Client: Which surface does this minibinder cover on its target, the putative RNA polymerase sigma E protein from Deinococcus?

Target sequence: MDSETQLILKLSRGDENALRDLHDLLKGRVYTLALEMLKSPQDAEEVLQDTFVKLYHHAREFSPHIHAPRAFIYTIARRECLNRIRAQKARPLNAGLDLTEHDHLASTPFSDPEDRVTVDHAMNHLNALDQHLIHDAFFEGYTHDELSSRYRLPLGTIKTRLRRALSAMKKALEGKG

Starting binder sequence: SEEEREEFLRQARERIAELAREGKISPEEARLLNFFVEEFVKKNGKEFPVDSHIEFLRFELNI

Computed backbone of the complex, before any changes:
Amino acid sequence: MDSETQLILKLSRGDENALRDLHDLLKGRVYTLALEMLKSPQDAEEVLQDTFVKLYHHAREFSPHIHAPRAFIYTIARRECLNRIRAQKARPLNAGLDLTEHDHLASTPFSDPEDRVTVDHAMNHLNALDQHLIHDAFFEGYTHDELSSRYRLPLGTIKTRLRRALSAMKKALEGKG
Amino acid sequence: SEEEREEFLRQARERIAELAREGKISPEEARLLNFFVEEFVKKNGKEFPVDSHIEFLRFELNI
């Protein structure tokens, strides 16, 4: 069992020394990721700080038999970066980026055109709320807590709807392949 | 930038194919990952480390 896994598990139990150790171990890598995504040293420094604050609060969501420690931490960092990117894109559009305004982005090559049609079909059969939740979570970087506030739905409802929507898409794809 | 986008997508597809060949994800899960990667790049157009993006999607998709 690697030491980073042990540190996250200790952090989930409230060990502040584990947070310091994870910060010292990974701060350079998190900063580099944020700088590559944001192209702004100031924004990257803010993401670094926010990432470790969020790690403290989300450590208990870590599942050591499913997730690599660095992937878990980088997921938080990436969400923080996407939040800033979303804010930059939403400046001309107020709030409420509308997924339906992007009618299937123009012909981007898939490896297989039938796969593109099949996945688009599964996505479009979701109701509008679920499509918005998927867009916001995966493309705009909203956390589940932020989605709960944004849509005025309980956090458990957000999690359940996302899980069901993705399961339905996955199931639809099984029939094609 | 267009070249960078295409190279990112090529690398992402290869990494996803590797995961599928290793049995870590199913063929259906690989198709979902490819879909979300392509849609993300279309909407955002930003360069990402490929492995970080794929691990983000696997975490969110619970795969």

Consultant: It covers a largely helical surface. The binder's second helix lies against nonpolar target residues including F139, M169 and L173, with charged side chains nearby. Its third helix runs along the target's A71, T75 and R78. All structures and binding effects here are computed, not measured. Each variant is compared with the template, meaning the best design so far.

Client: What is the impact of E28N+F40W+N44Q on binding strength?

Consultant: Predicted binding is about the same, so the starting design remains the template. In the second helix, N28 gains a hydrogen bond to the backbone of the target's L173, while binder R31 loses its own. W40 stays against target F139 and trades L82 for R78. Q44 keeps asparagine's hydrogen bond to the F139 backbone. Gains and losses may simply cancel.

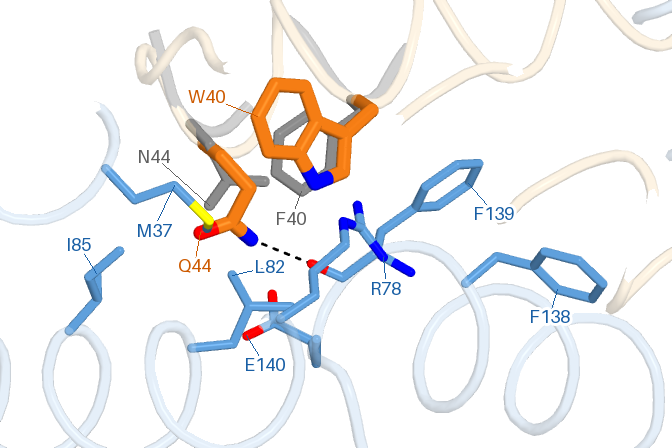
F40W and N44Q near target R78, L82 and F139, with old side chains gray, new ones orange and target residues blue. Each close-up shows one of several predicted models, with close polar atoms joined by dashes; the text follows the consensus of the predictions, so the two can differ.

Client: Is it true that R31Y+F48Y+H53W would leave binding unaffected?

Consultant: No, binding is predicted to drop, and the variant has no reliable placement on the target. In the template, R31 forms a salt bridge with target D115, which tyrosine cannot do. Loop residue F48 rests on target M37, and H53 hydrogen-bonds to target R78. Lost charge pairing or added bulk could be responsible.

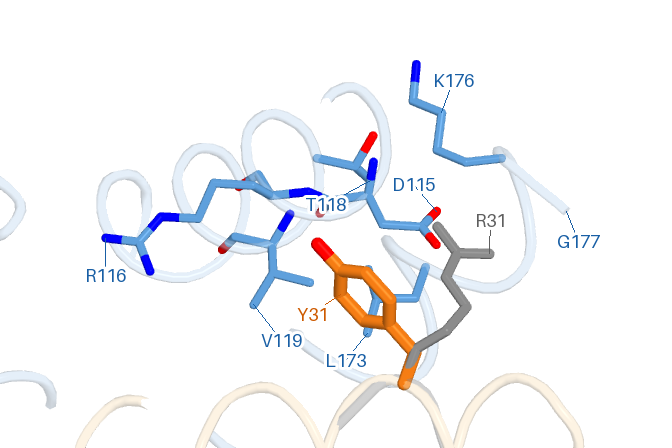
R31Y overlaid on the template's pose, near target D115 and L173.

Client: How does L32M+F56V+I63L alter the interaction?

Consultant: The predicted interaction is enhanced, and this becomes the template. M32 keeps leucine's contacts with target M169, K170 and L173. In the third helix, the smaller V56 retains target T75 and R78, gives up R79 and L82, and reaches Y74. Terminal L63 only grazes target K170. Binder P49 now meets target L33, and binder E60 pairs with R78, so the third helix may sit better, though no substitution can be credited alone.

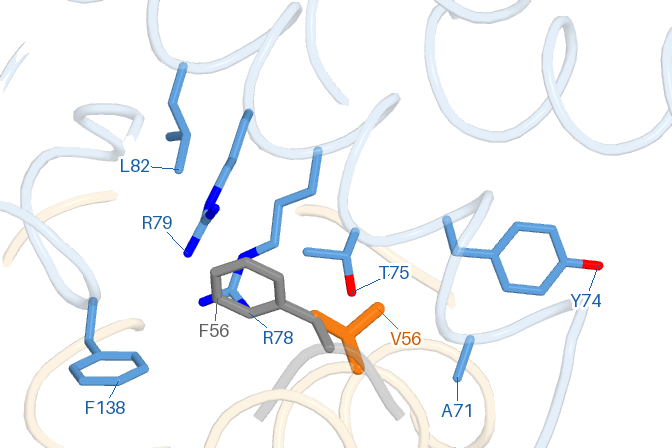
F56V near target Y74, T75 and R78.

Client: Would swapping the template for L9F+E39F+L63Y improve our hit?

Consultant: No, it is a predicted setback, with no dependable bound arrangement. Binder L9, in the first helix, has no steady target contact, and L63 has little. E39, however, forms a salt bridge with target R116 and lies against F139. Phenylalanine cannot supply that charge, which may explain the loss.

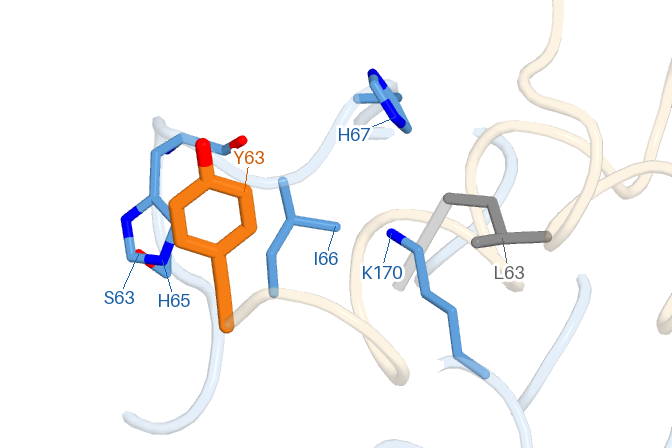
L63Y overlaid on the template's pose, near target I66, H67 and K170.

Client: Is E6R+E38R+E39Q something I'd regret ordering?

Consultant: Probably; predicted binding gets worse, and the placement is uncertain. Binder E6 makes no lasting target contact, but E38 hydrogen-bonds to target S111. Reversing that charge while neutralizing E39 plausibly makes the second helix a poorer partner for the target's positive R116.

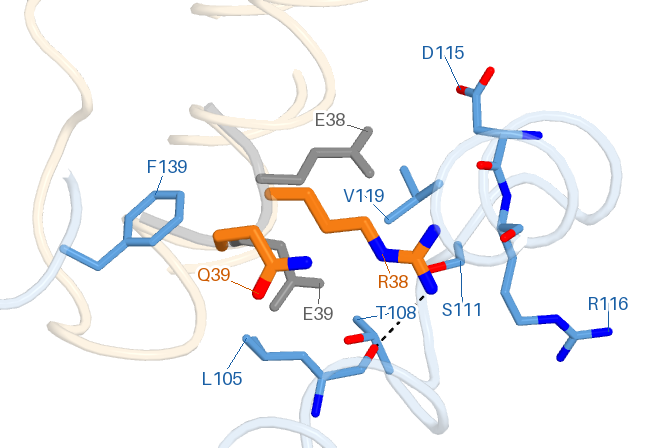
E38R and E39Q near target S111, R116 and F139.

Client: What does K42P+N44L+F59K do to binding strength?

Consultant: Predicted strength falls sharply, and no convincing complex emerges. Replacing K42 removes a like charge near target R116, but proline tends to break helices. Leucine cannot reproduce N44's side-chain hydrogen bond to the target backbone, and K59 puts a charge where phenylalanine covers target A71, F72 and T75. Any of these could hurt.

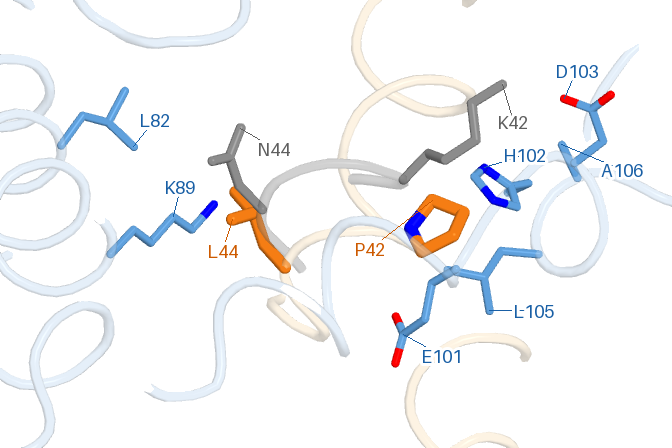
K42P and N44L overlaid on the template's pose, near target L82 and L105.

Client: Would E28D+F40K+L61F leave binding unaffected?

Consultant: No, a large drop is predicted, without a trustworthy pose. D28 shortens a side chain that lies against target L173 and E174. F40 nestles among target R78, L82 and F139, where lysine would bring a positive charge beside an arginine. The bulkier F61 may also crowd leucine's place against target F138 and L166.

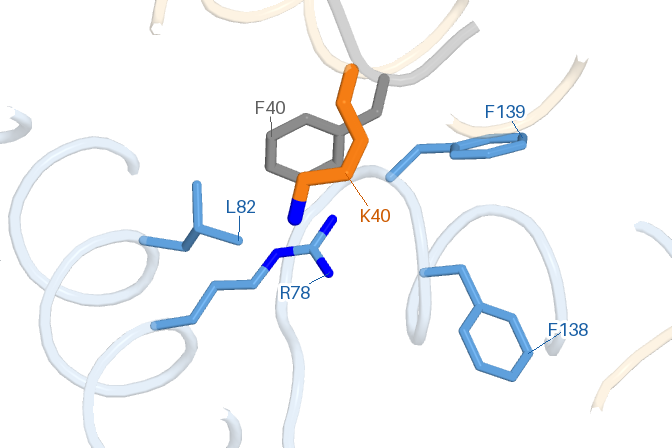
F40K overlaid on the template's pose, near target R78, L82 and F139.

Client: How is the interaction altered by R13Y+F36V+E39G?

Consultant: It is greatly diminished in the prediction, and the binder's position is unresolved. In the template, R13 touches target S111, while F36 fills a nonpolar patch of target I134, F138, F139 and M169. Valine is probably too small to span it. Glycine at 39 removes the R116 salt bridge and also favors helix unwinding.

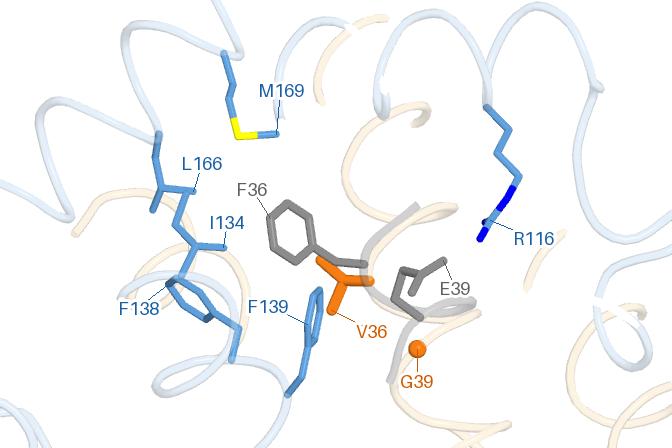
F36V and E39G overlaid on the template's pose, near target R116, I134, F138 and F139.

Client: Would moving to E29W+K42S+L63T be an improvement?

Consultant: No, it is a major predicted setback, with no settled pose. Tryptophan cannot keep binder E29's salt bridge with target K170, and T63 changes a residue that scarcely reaches the same lysine. Serine at 42 should ease repulsion from target R116, but any benefit seems outweighed.

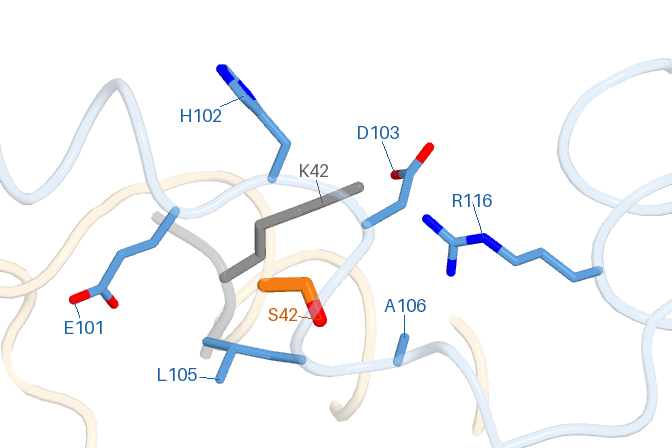
K42S overlaid on the template's pose, near target L105 and R116.

Client: Would I regret ordering N34S+S52E+H53L?

Consultant: No, predicted binding improves greatly, making this the template. Position 34 has no steady target contact before or after. In the third helix, E52 keeps serine's contact with target Y74, adds L33 and forms a salt bridge with target R29. L53 packs against target R78, which histidine only brushed. Binder E47 also pairs with R78, although N44 loses its hydrogen bond. The new charge pairs and closer packing plausibly work together.

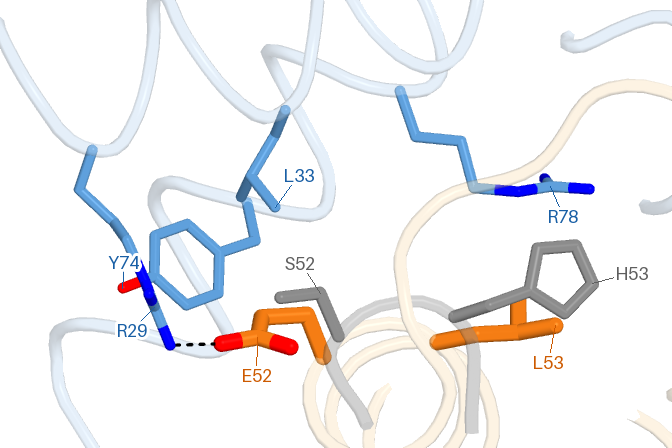
S52E and H53L near target R29, L33, Y74 and R78.

Client: What impact does M32Y+K43A+V56F have on binding?

Consultant: Predicted binding weakens greatly, and no pose is reliable. Flexible M32 lies against target M169 and K170, where a rigid tyrosine may not fit. Alanine removes the side chain with which K43 hydrogen-bonds to target H135 and covers F139. F56 restores the starting residue, whose ring may now crowd target Y74 and T75.

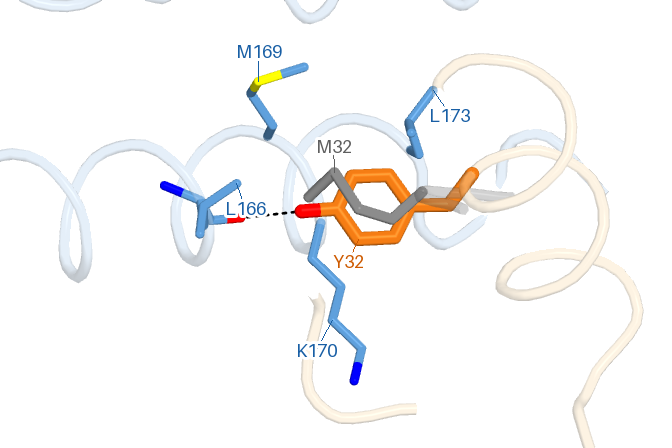
M32Y near target L166, M169, K170 and L173.

Client: Is it true that F35M+F40I+F48T leaves binding unchanged?

Consultant: No, predicted binding drops steeply, and the binder shifts. In the template, F35 touches target V119, F40 meets R78, F138 and F139, and F48 spreads across L33, M37, Y74, A77 and R78. None of the replacements holds a steady target contact, suggesting that these broad rings together help seat the binder.

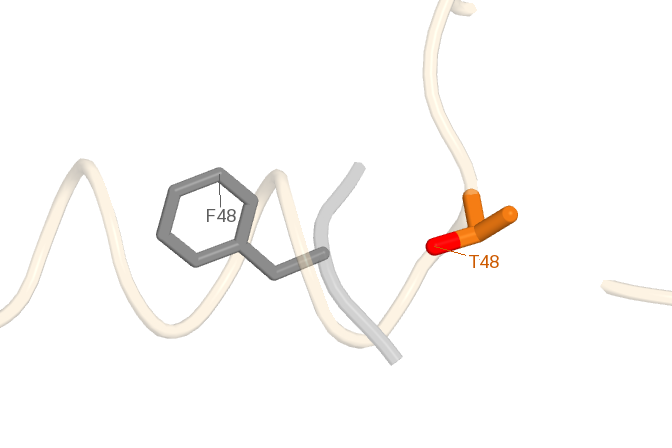
F48T with the old binder overlaid on the new pose, and no target residue close enough to draw.

Client: How does E29K+E47R+E55R change the interaction?

Consultant: The computed interaction is much diminished, with no credible placement. Binder E47 forms a salt bridge with target R78, while E29 and E55 lightly touch target K170 and R70, respectively. Each reversal would put a positive charge near another, so repulsion is a likely cause.

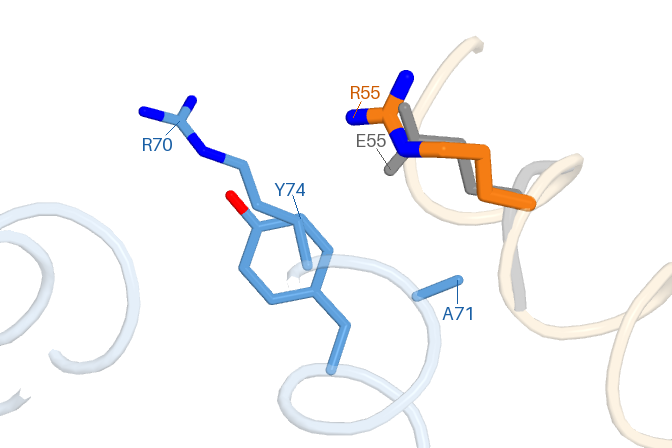
E55R overlaid on the template's pose, near target R70, A71 and Y74.

Client: Would replacing the template with P49G+E60L+N62G improve our hit?

Consultant: Yes, it is a predicted improvement and becomes the template. In the loops, G49 gives up proline's contacts with target L33 and E36, and G62 loses a faint touch on I66. L60 keeps target F138 but loses T75 and the R79 salt bridge. Those losses don't explain the gain. The binder shifts, however: F35 reaches target A122, and N44 regains its hydrogen bond to the F139 backbone. Glycine's flexibility may permit this reseating.

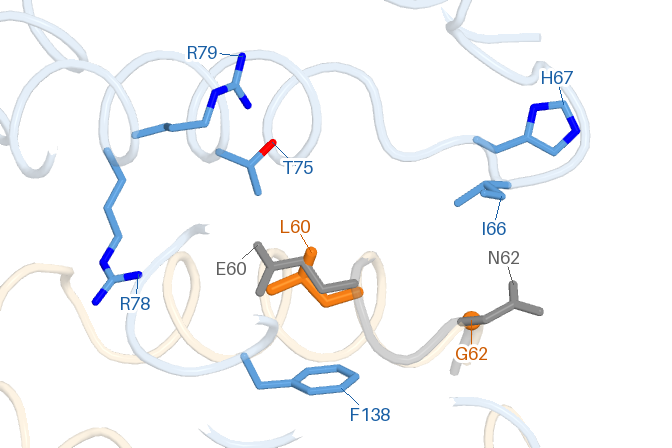
E60L and N62G near target I66, R79 and F138.

Client: Is F35Y+F40Y+F59I an order I'd regret?

Consultant: Probably; predicted binding is far worse, and the pose is uncertain. F35 now sits among target H121, A122, M123 and M169, and F40 against R78 and F139. Tyrosine adds hydroxyls that may lack room or partners there. Isoleucine probably cannot match F59's reach across target I66, A68, A71 and F72.

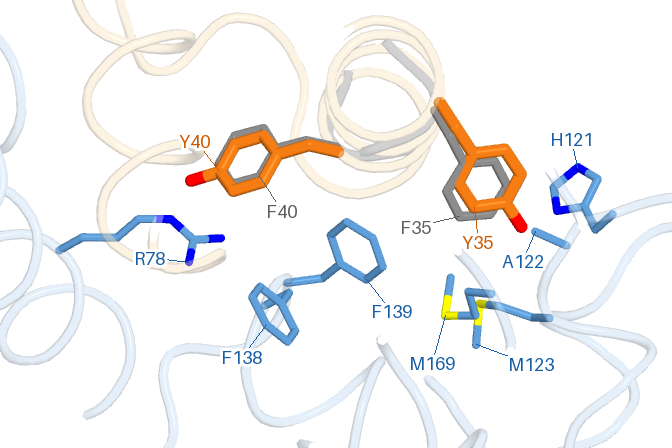
F35Y and F40Y overlaid on the template's pose, near target R78, M123, F139 and M169.

Client: What is the effect of F35W+K46E+E55A on binding strength?

Consultant: Predicted strength decreases greatly, and the binder moves. W35 keeps target M123 but leaves H121, A122 and M169 for R116, V119 and a hydrogen bond to D120. E46 loses lysine's slight contact with target E36, and A55 only skims A71. Binder E29 regains its salt bridge with K170, but V56 and F59 lose contacts. The larger ring may force a poorer seating.

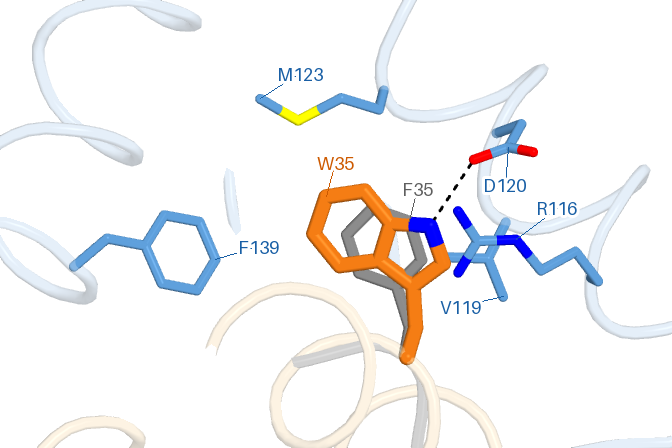
F35W with the old binder overlaid on the new pose, near target R116, V119, D120 and M123.

Client: Would binding be unaffected by F36L+E39Q+V56F?

Consultant: No, it is predicted to fall sharply, with no well-defined complex. Leucine offers less surface than F36 to target I134, F138, F139, L166 and M169. Q39 neutralizes a glutamate that now hydrogen-bonds to target H121, and F56 adds bulk where valine meets target A71 and Y74. Underfilling one site while crowding another could explain it.

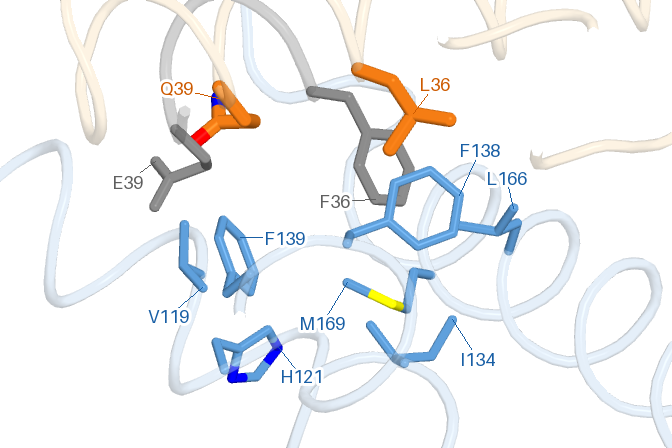
F36L and E39Q near target H121, I134, F138 and F139.

Client: Which design is best overall, and what does this target want?

Consultant: The best carries L32M+F56V+I63L, N34S+S52E+H53L and P49G+E60L+N62G. It is predicted to bind far better than the start, with a confidently modelled interface.

Final sequence: SEEEREEFLRQARERIAELAREGKISPEEARMLSFFVEEFVKKNGKEFGVDELIEVLRFLLGL

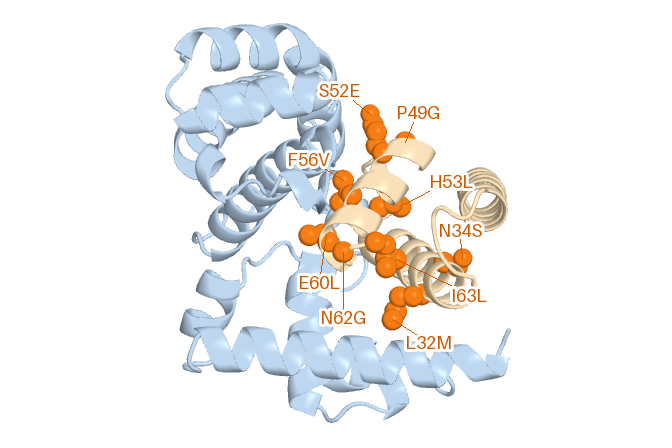
The final complex, with the target pale blue, the binder pale orange and side chains that differ from the start as orange spheres.

Consultant: The predictions favor a nonpolar center: binder M32, F35 and F36 against the target surface around M123, F138, F139 and M169, with L60 and L61 also meeting F138. They favor phenylalanine at 40 and 48 beside target R78, though tryptophan appears tolerated at 40, and at 59 against target A71 and F72. A compact valine suits 56.

Around that center, they favor binder E47 and E52 opposite target R78 and R29, E39 at target H121, and an amide at 44 for the F139 backbone. Because substitutions come in groups, each individual preference is an inference. The predictions argue against shrinking the central rings, enlarging F35, replacing E39, putting proline or glycine in the second helix, and facing the target's arginines and lysines with positive charges.